# Tuning a nanobody against a TPM domain-containing protein

The surface covered by this nanobody is built from helices, the edge of a β-sheet and the loops around them, and it mixes aromatic, aliphatic and charged side chains. It belongs to a TPM domain-containing protein from Alcaligenaceae, and the sequence shown may be a single domain of that protein.

Target sequence: MAGNKWEWIGLDGLDGWWLSRRVFSKAMLERLTQKIHSSEQRHAGELVLAIEHDTPGHSRDTATRALEVFGRLKVWDTPLRTGLLLYISLNKHKFEIIADRGIQVEAAKWEEICSLLQSRFAAREYEQGLLQAIETIEEMLQNTCGSGAGPDDGQNHLPDAPVLL

Starting nanobody (VHH): EVQLVESGGGLVQAGGSLRLSCAASGFSISIAFMYWYRQAPGKEREWVAAISSDGSTSYADSVKGRFTISRDNSKNTVYLQMNSLKPEDTAVYYCNVADPGRRFTLLDYWGQGTQVTVSS

A model of the two together, with the target as the first chain:
């Protein structure tokens, strides 16, 4: 279909930073961090979670914004091309996934993850949805990007903590 | 159709400089992630430098401080300025793009390469 339009619908009418104040608390972000950190010690894939409170209002295309974030957060800069971005725009109620070329996963698997996350967010199950998505993604990365066993060449660590924009 | 055409290679003495160019067509480099790779005879292709859509750069340790990647969006062209060249820099240099043309996963496109030979 035309473009990636993974979005959720909330009946509360809240903008992005109301969600940030009520849902995406420091405590929740720490729990997400721990989930990513513990999982990524087992494979070469690197998930970066970026959460943007106020995606620029003139930007019509969150896919383009996600590419800018992918670049700015250096998700492209991994030894095996195994960086992965999950980008969430709180005020636009949209998210995007961008996978680098070392992550060989069928589009249908990404669509399954997006559909699950969309359903959870529509039900206001934000943390539960993210934890489930992270678990599914990290399992896929472990199966696709191989073991992190053995010495690495000067560790390229992307942040495990969600990046607030 | 995405195309990448490298130019600017040649023979140069050690200590010399060359500037490689990669002219891109079929997409805009302003939204893409552009890379230089090289392949010496009998060796595997190795990464050299990268420039992201926002202009951030990264370099392999073996070339850091000697090579500079840059771009000119108005000419849709990426450059590799190579200074203080050494015989071990002798290789075919390839331009590569990670293009977001497909959903979710970035795509690889490669140029045909340009030869750089550094004589002692």
């Amino acid at each position: 279909m035309a473009g990636n339009k993974w979005e959720w619908i909330g009946l509360d009418g809240l903008d992005g930073w109301w969600l940030s104040r009520r849902v995406f608390s420091k405590a929740m972000l720490e729990r997400l961090t721990q989930k990513i950190h513990s999982s990524e010690q087992r494979h070469a894939g690197e998930l970066v979670l970026a959460i943007e409170h106020d995606t620029p209002g003139h930007s019509r295309d969150t896919a383009t914004r996600a590419l800018e974030v992918f670049g700015r957060l250096k998700v492209w800069d991994t030894p095996l091309r195994t960086g992965l971005l999950l980008y969430i725009s709180l005020n636009k109620h949209k998210f995007e996934i961008i996978a680098d070329r070392g992550i060989q996963v069928e589009a249908a698997k990404w669509e399954e993850i997006c559909s699950l996350l969309q359903s959870r967010f529509a039900a206001r199950e934000y943390e539960q949805g993210l934890l489930q998505a992270i678990e599914t993604i990290e399992e896929m990365l472990q199966n696709t990007c191989g073991s992190g066993a053995g010495p690495d060449d000067g560790q390229n660590h992307l942040p495990d903590a969600p990046v607030l924009l | 159709e995405v195309q990448l055409v490298e130019s600017g290679g040649g023979l140069v003495q050690a200590g010399g400089s060359l500037r490689l160019s990669c002219a891109a067509s079929g997409f805009s480099i302003s939204i893409a992630f552009m890379y230089w790779y090289r392949q010496a005879p009998g060796k595997e292709r190795e990464w050299v430098a990268a420039i992201s859509s926002d202009g951030s750069t990264s370099y392999a340790d073996s070339v850091k401080g000697r090579f500079t990647i840059s771009r000119d969006n108005s000419k849709n062209t990426v450059y590799l300025q190579m200074n203080s060249l050494k015989p071990e820099d002798t290789a075919v240099y390839y331009c590569n793009v990670a293009d977001p043309g497909r959903r979710f996963t970035l795509l690889d496109y490669w140029g045909q390469g340009t030869q750089v030979t550094v004589s002692s």

Every structure and every effect on binding described here is a computational prediction, not a measurement. Residues are numbered sequentially along each chain, not by an antibody scheme.

In the starting model, the binder's CDR3 pairs its backbone with that of target A99, on a strand, and reaches the helix carrying target W110. CDR1 and CDR2 gather around target W76, while residues from CDR1 and CDR3 meet target R101. Each design adds one mutation to the running best, which at first is the starting nanobody.

## The strand, the helix and target R101

F104V leaves the binder's predicted hold on the target far looser than that of the running best. Binder F104, in CDR3, lays its ring against target I97 on the strand and W110, E111 and C114 on the helix, while its backbone hydrogen-bonds to that of target A99. With valine, the binder cannot be placed reliably. A short, branched side chain probably cannot span the space between strand and helix.

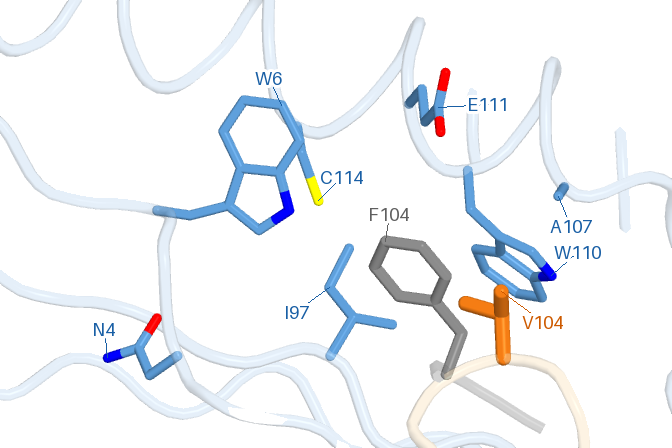
F104V, with the old side chain in gray, the new one in orange and target residues, including I97, W110, E111 and C114, in blue. Only one of the repeated predictions is pictured each time, with dashes for its possible hydrogen bonds; the text goes by what most predictions agree on, which may be fewer bonds.

Carrying D108P, the modelled complex appears far less stable than the running best. Binder D108, in CDR3, rests against target R101 and forms a salt bridge with it. The proline design has no dependable binding geometry. Proline removes the negative charge and restricts the backbone, and either change could be responsible.

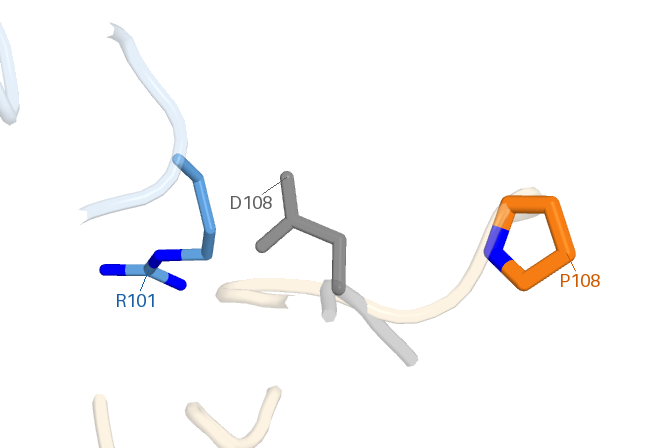
D108P beside target R101, with the variant laid onto the earlier design's pose.

Predicted binding after Y35D is reduced. Binder Y35, in CDR1, lies against target R81 and R101 and hydrogen-bonds to the latter. An acid might seem a natural partner for these arginines, but the model finds no convincing arrangement for it. The reach and broad face of tyrosine may matter more here than a complementary charge.

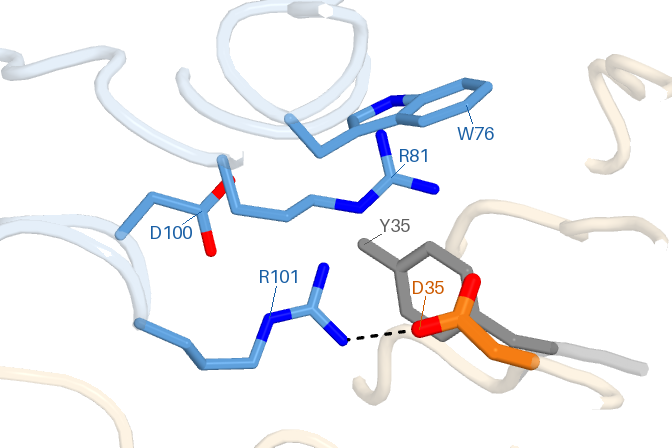
Y35D with target W76, R81, D100 and R101.

## The patch around target L67 and W76

As for P100D, the binder is predicted to end up binding far worse. Binder P100, in CDR3, makes a nonpolar contact with target L67 on a helix. The aspartate design yields no trustworthy pose. It offers a charge to a leucine and gives up the rigidity of proline, both plausible costs.

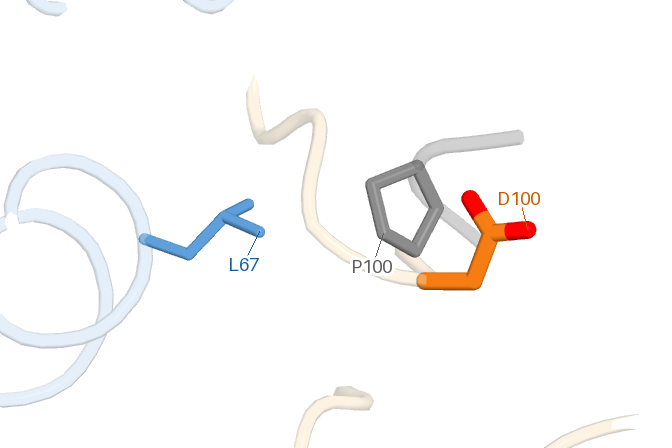
P100D near target L67, with the variant laid onto the earlier design's pose.

S52D makes the computed grip on the target much weaker than in the running best. Binder S52, in CDR2, sits against target W76, and with aspartate the binder's placement becomes uncertain. A likely reason is that a carboxylate pressed against a tryptophan must shed water with little in return.

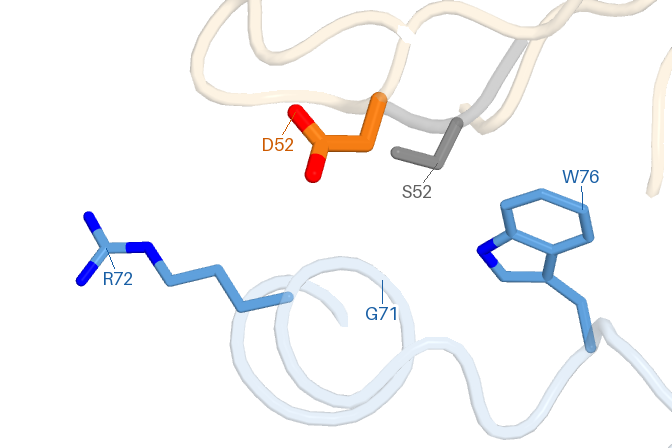
S52D with target G71, R72 and W76.

With A50L, the predicted complex looks much less stable than the running best. The methyl group of binder A50, also in CDR2, touches target W76. Leucine is nonpolar too, but it gives no reliable complex from which to read contacts. Its particular shape may fit poorly beside the indole ring.

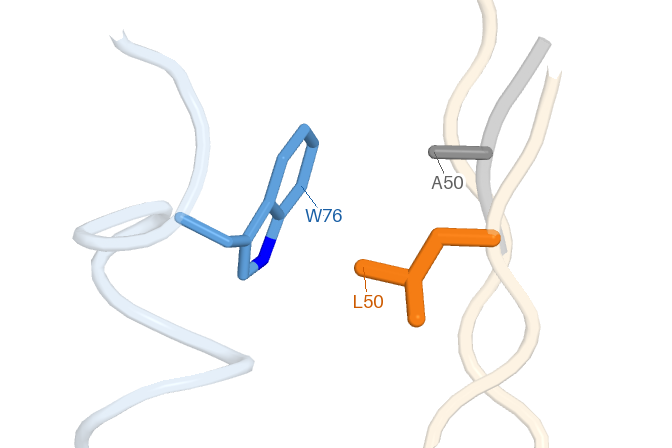
A50L beside target W76.

## Along CDR3

Binding after G101R is predicted to be greatly improved. Neither glycine nor arginine at binder position 101 makes a steady contact with the target. Elsewhere, binder D108 gains a salt bridge to target R81, while the binder's framework residue Y37 loses its hydrogen bond to that arginine. These contacts do not clearly explain so large a gain, though replacing a flexible glycine may help settle CDR3. G101R is carried forward in the new running best.

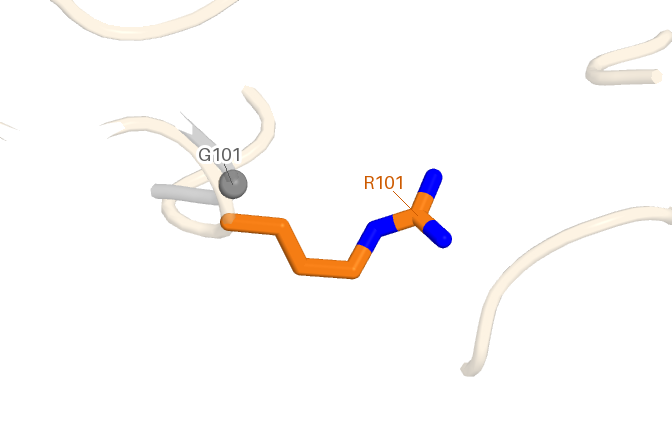
G101R on the binder, with no target residue close enough to be drawn.

With A98N, the binder is expected to bind far worse than the running best. Binder A98 lies against target R101, and the asparagine design cannot be positioned with confidence. A larger, polar side chain may crowd an arginine that other binder residues already surround.

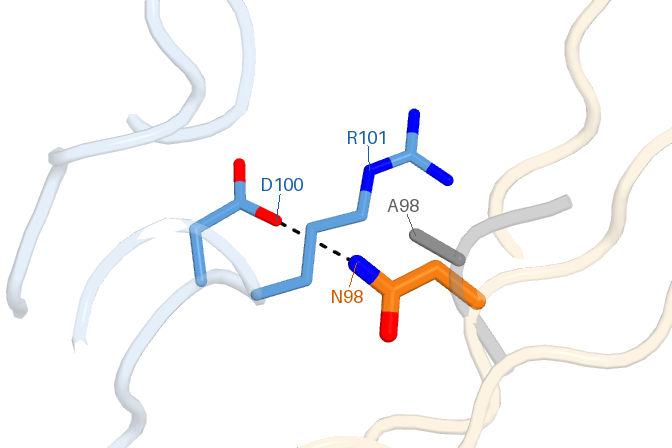
A98N with target D100 and R101.

## CDR1 and CDR2 at the W76 loop

F33W leaves the modelled hold on the target far looser. In the running best, binder F33 in CDR1 nestles among target L67, F70, G71 and W76, where a helix leads into a loop. Tryptophan keeps the aromatic character but produces no well-defined pose. This suggests a space that suits a phenyl ring and accepts the larger indole poorly.

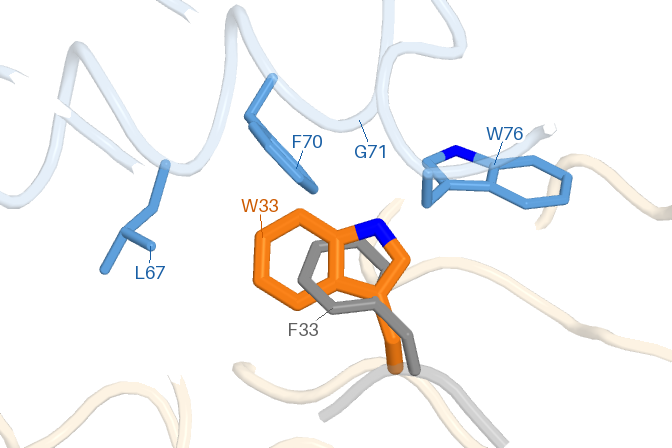
F33W among target L67, F70, G71 and W76.

Carrying S56D, the computed complex appears more stable than the running best. Binder S56, in CDR2, only grazes target W76, whereas aspartate settles against it. Target K74 is also nearby, so the gain may come from closer contact together with a favorable pairing of charges. S56D joins G101R in the running best.

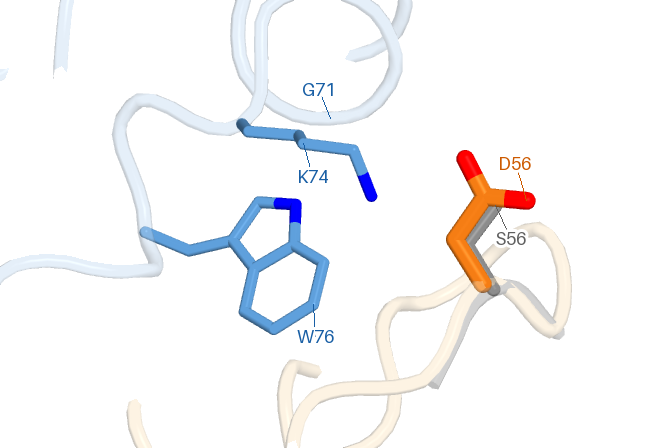
S56D with target G71, K74 and W76.

## CDR3 against the helices

Predicted binding after P100V is sharply reduced. Valine touches target L67, as proline did. Elsewhere, binder T105 gains a hydrogen bond to the backbone of target I103, and the backbone of binder V97 loses its bond to target R101. Since both a charged and a nonpolar replacement fare badly, proline probably contributes by shaping CDR3 as well as by touching the leucine.

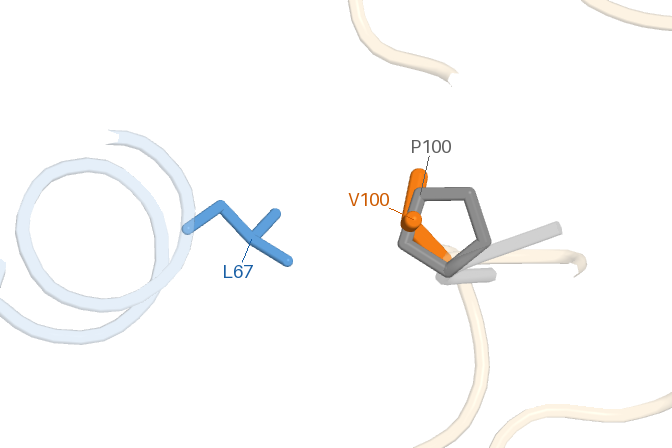
P100V beside target L67.

As for F104M, the binder comes out binding far worse in the prediction. Methionine keeps the backbone bond to target A99 and the contacts with target I97 and W110, but loses those with E111 and C114. The backbone bond from binder V97 to target R101 also disappears. Taken with the valine result, this suggests that the site needs a flat ring and that hydrophobicity alone is insufficient.

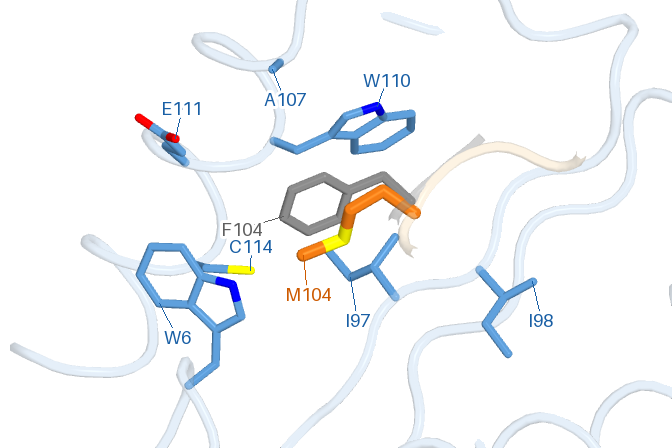
F104M with target I97, W110, E111, C114 and their neighbors.

F104Y tightens the predicted hold on the target compared with the running best. Tyrosine retains the contacts with target I97, W110 and E111 and the backbone bond to A99. It trades target C114 for A107 and adds a hydrogen bond to target W6. The ring seems to preserve the fit, while the hydroxyl presumably supplies the new polar link. F104Y is carried forward with G101R and S56D.

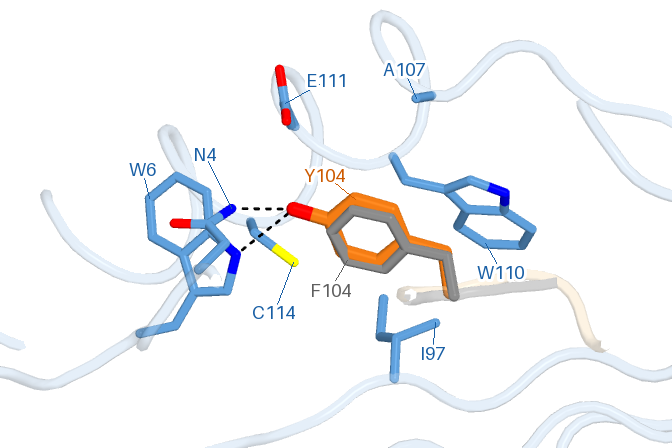
F104Y with target W6, I97, A107, W110, E111 and their neighbors.

## The loops bearing target W76 and R101

With S52V, the modelled complex appears about as stable as the running best. Valine keeps serine's contact with target W76 and adds target G71, and binder Y35 and W47 now lean on that tryptophan too. In exchange, hydrogen bonds from binder Y35 to the target W76 backbone and from binder S58 to target D77 are lost, as is the contact of binder L106 with target D100. Gains and losses seem to cancel, and serine stays. Tolerance of valine points to charge, more than size, as the trouble with aspartate here.

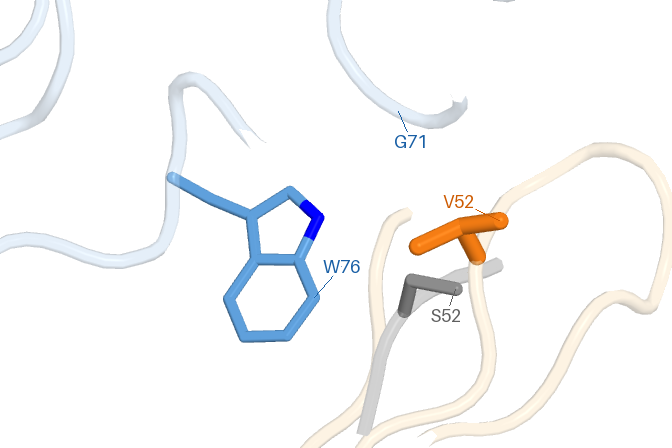
S52V with target G71 and W76.

Computed binding after D108S is greatly reduced. Aspartate's salt bridge to target R101 gives way to a hydrogen bond from the serine backbone, and the binder shifts on the target. Binder F33 leaves target F70, G71 and W76 for T64 and E68, and binder Y35 bonds to the backbone of target L67. Serine lacks the backbone restrictions of proline, so the missing charge is the simplest explanation for both results at this position.

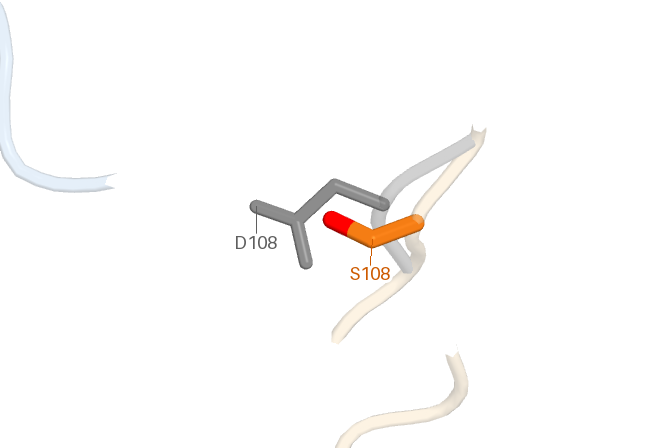
D108S, with the old binder laid onto the new pose and no target residue close enough to be drawn.

With N96W, the binder is predicted to end up binding much worse. Binder N96, in CDR3, hydrogen-bonds to target R101, and no credible pose emerges once tryptophan replaces it. The bulky ring lacks asparagine's acceptor oxygen and probably intrudes on the space the arginine occupies.

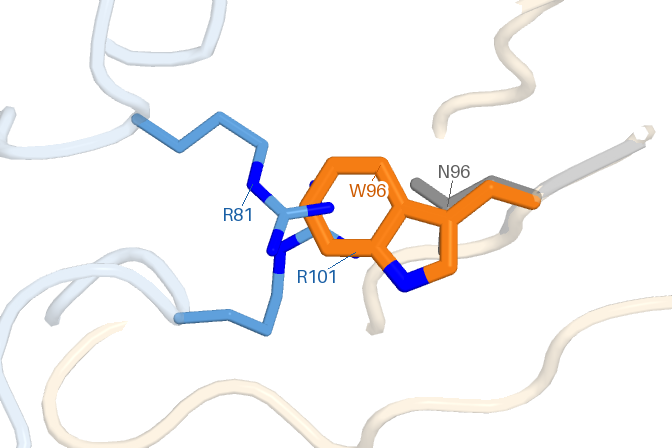
N96W near target R81 and R101, with the variant laid onto the earlier design's pose.

A50I leaves the predicted hold about as it was. Isoleucine touches target W76, as alanine did. Binder W47 gains contact with that tryptophan, while binder F33 and S52 lose it. Binder Y35 moves its hydrogen bond from the target W76 backbone to target R101, and binder D54 forms a salt bridge with target R72. The rearrangement brings no clear benefit, so alanine stays. Bulk alone cannot explain the leucine result, because isoleucine is the same size. The difference may lie in branching, or in the mutations adopted in between.

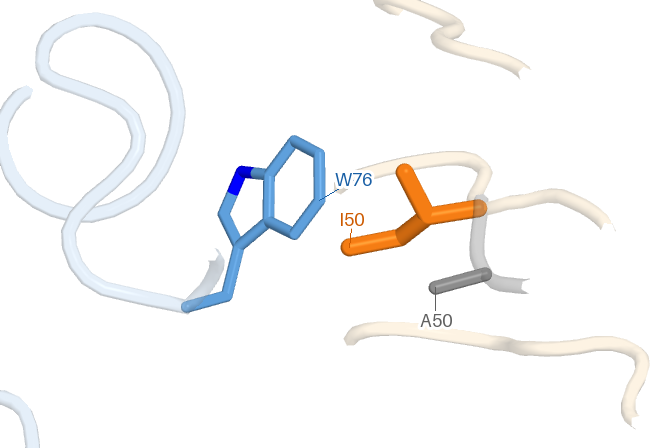
A50I beside target W76.

Carrying Y35I, the predicted complex appears less stable than the running best. Binder Y35 hydrogen-bonds to the backbone of target W76 and rests on target R101, whereas isoleucine only touches the tryptophan. Binder W47 gains contacts with target W76 and D77, including a hydrogen bond to the latter. However, binder F33 loses target F70, binder S52 loses target W76, and binder S58 loses its bond to target D77. Like aspartate, isoleucine seems unable to replace a ring and hydroxyl that link neighboring target loops.

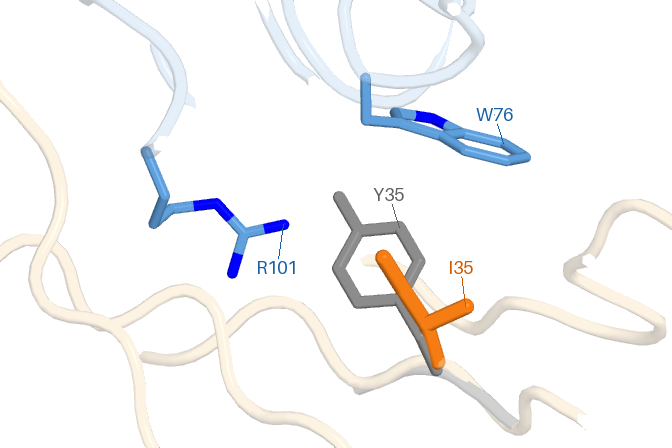
Y35I with target W76 and R101, the old binder laid onto the new pose.

## The whole interface

The best design overall is S56D/G101R/F104Y. It is predicted to bind far better than the starting nanobody, and its interface is modelled with confidence.

Final sequence: EVQLVESGGGLVQAGGSLRLSCAASGFSISIAFMYWYRQAPGKEREWVAAISSDGDTSYADSVKGRFTISRDNSKNTVYLQMNSLKPEDTAVYYCNVADPRRRYTLLDYWGQGTQVTVSS

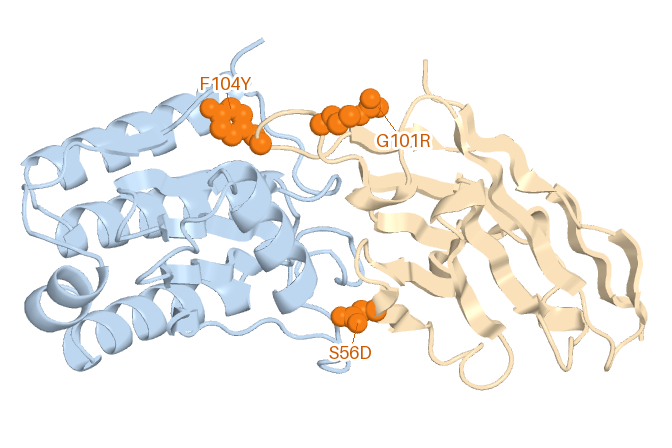
The whole final complex, with the target in pale blue, the binder in pale orange and the side chains of S56D/G101R/F104Y as orange spheres.

Between the target's strand and its W110 helix, the predictions favor an aromatic ring at binder position 104, with tyrosine the best of those tried because it appears to add a bond to target W6. Valine and methionine fare far worse. Binder Y104 and L106 both pair their backbones with target A99, and the leucine also lies against target F70 and I98.

Around target R101, the models prefer a binder with an acid at 108, a compact hydrogen-bonding residue at 96, a small side chain at 98 and tyrosine at 35. They also favor proline at binder position 100 and arginine over glycine at 101, possibly for the shape these give CDR3.

Around target W76, they favor phenylalanine at binder position 33 and uncharged residues at 50 and 52, where isoleucine and valine, respectively, are tolerated without gain. Aspartate suits binder position 56, which forms a salt bridge with target K74 in the final model, but the same acid is disfavored at 35, 52 and 100. The predictions likewise argue against tryptophan at binder positions 33 and 96, leucine at 50 and asparagine at 98.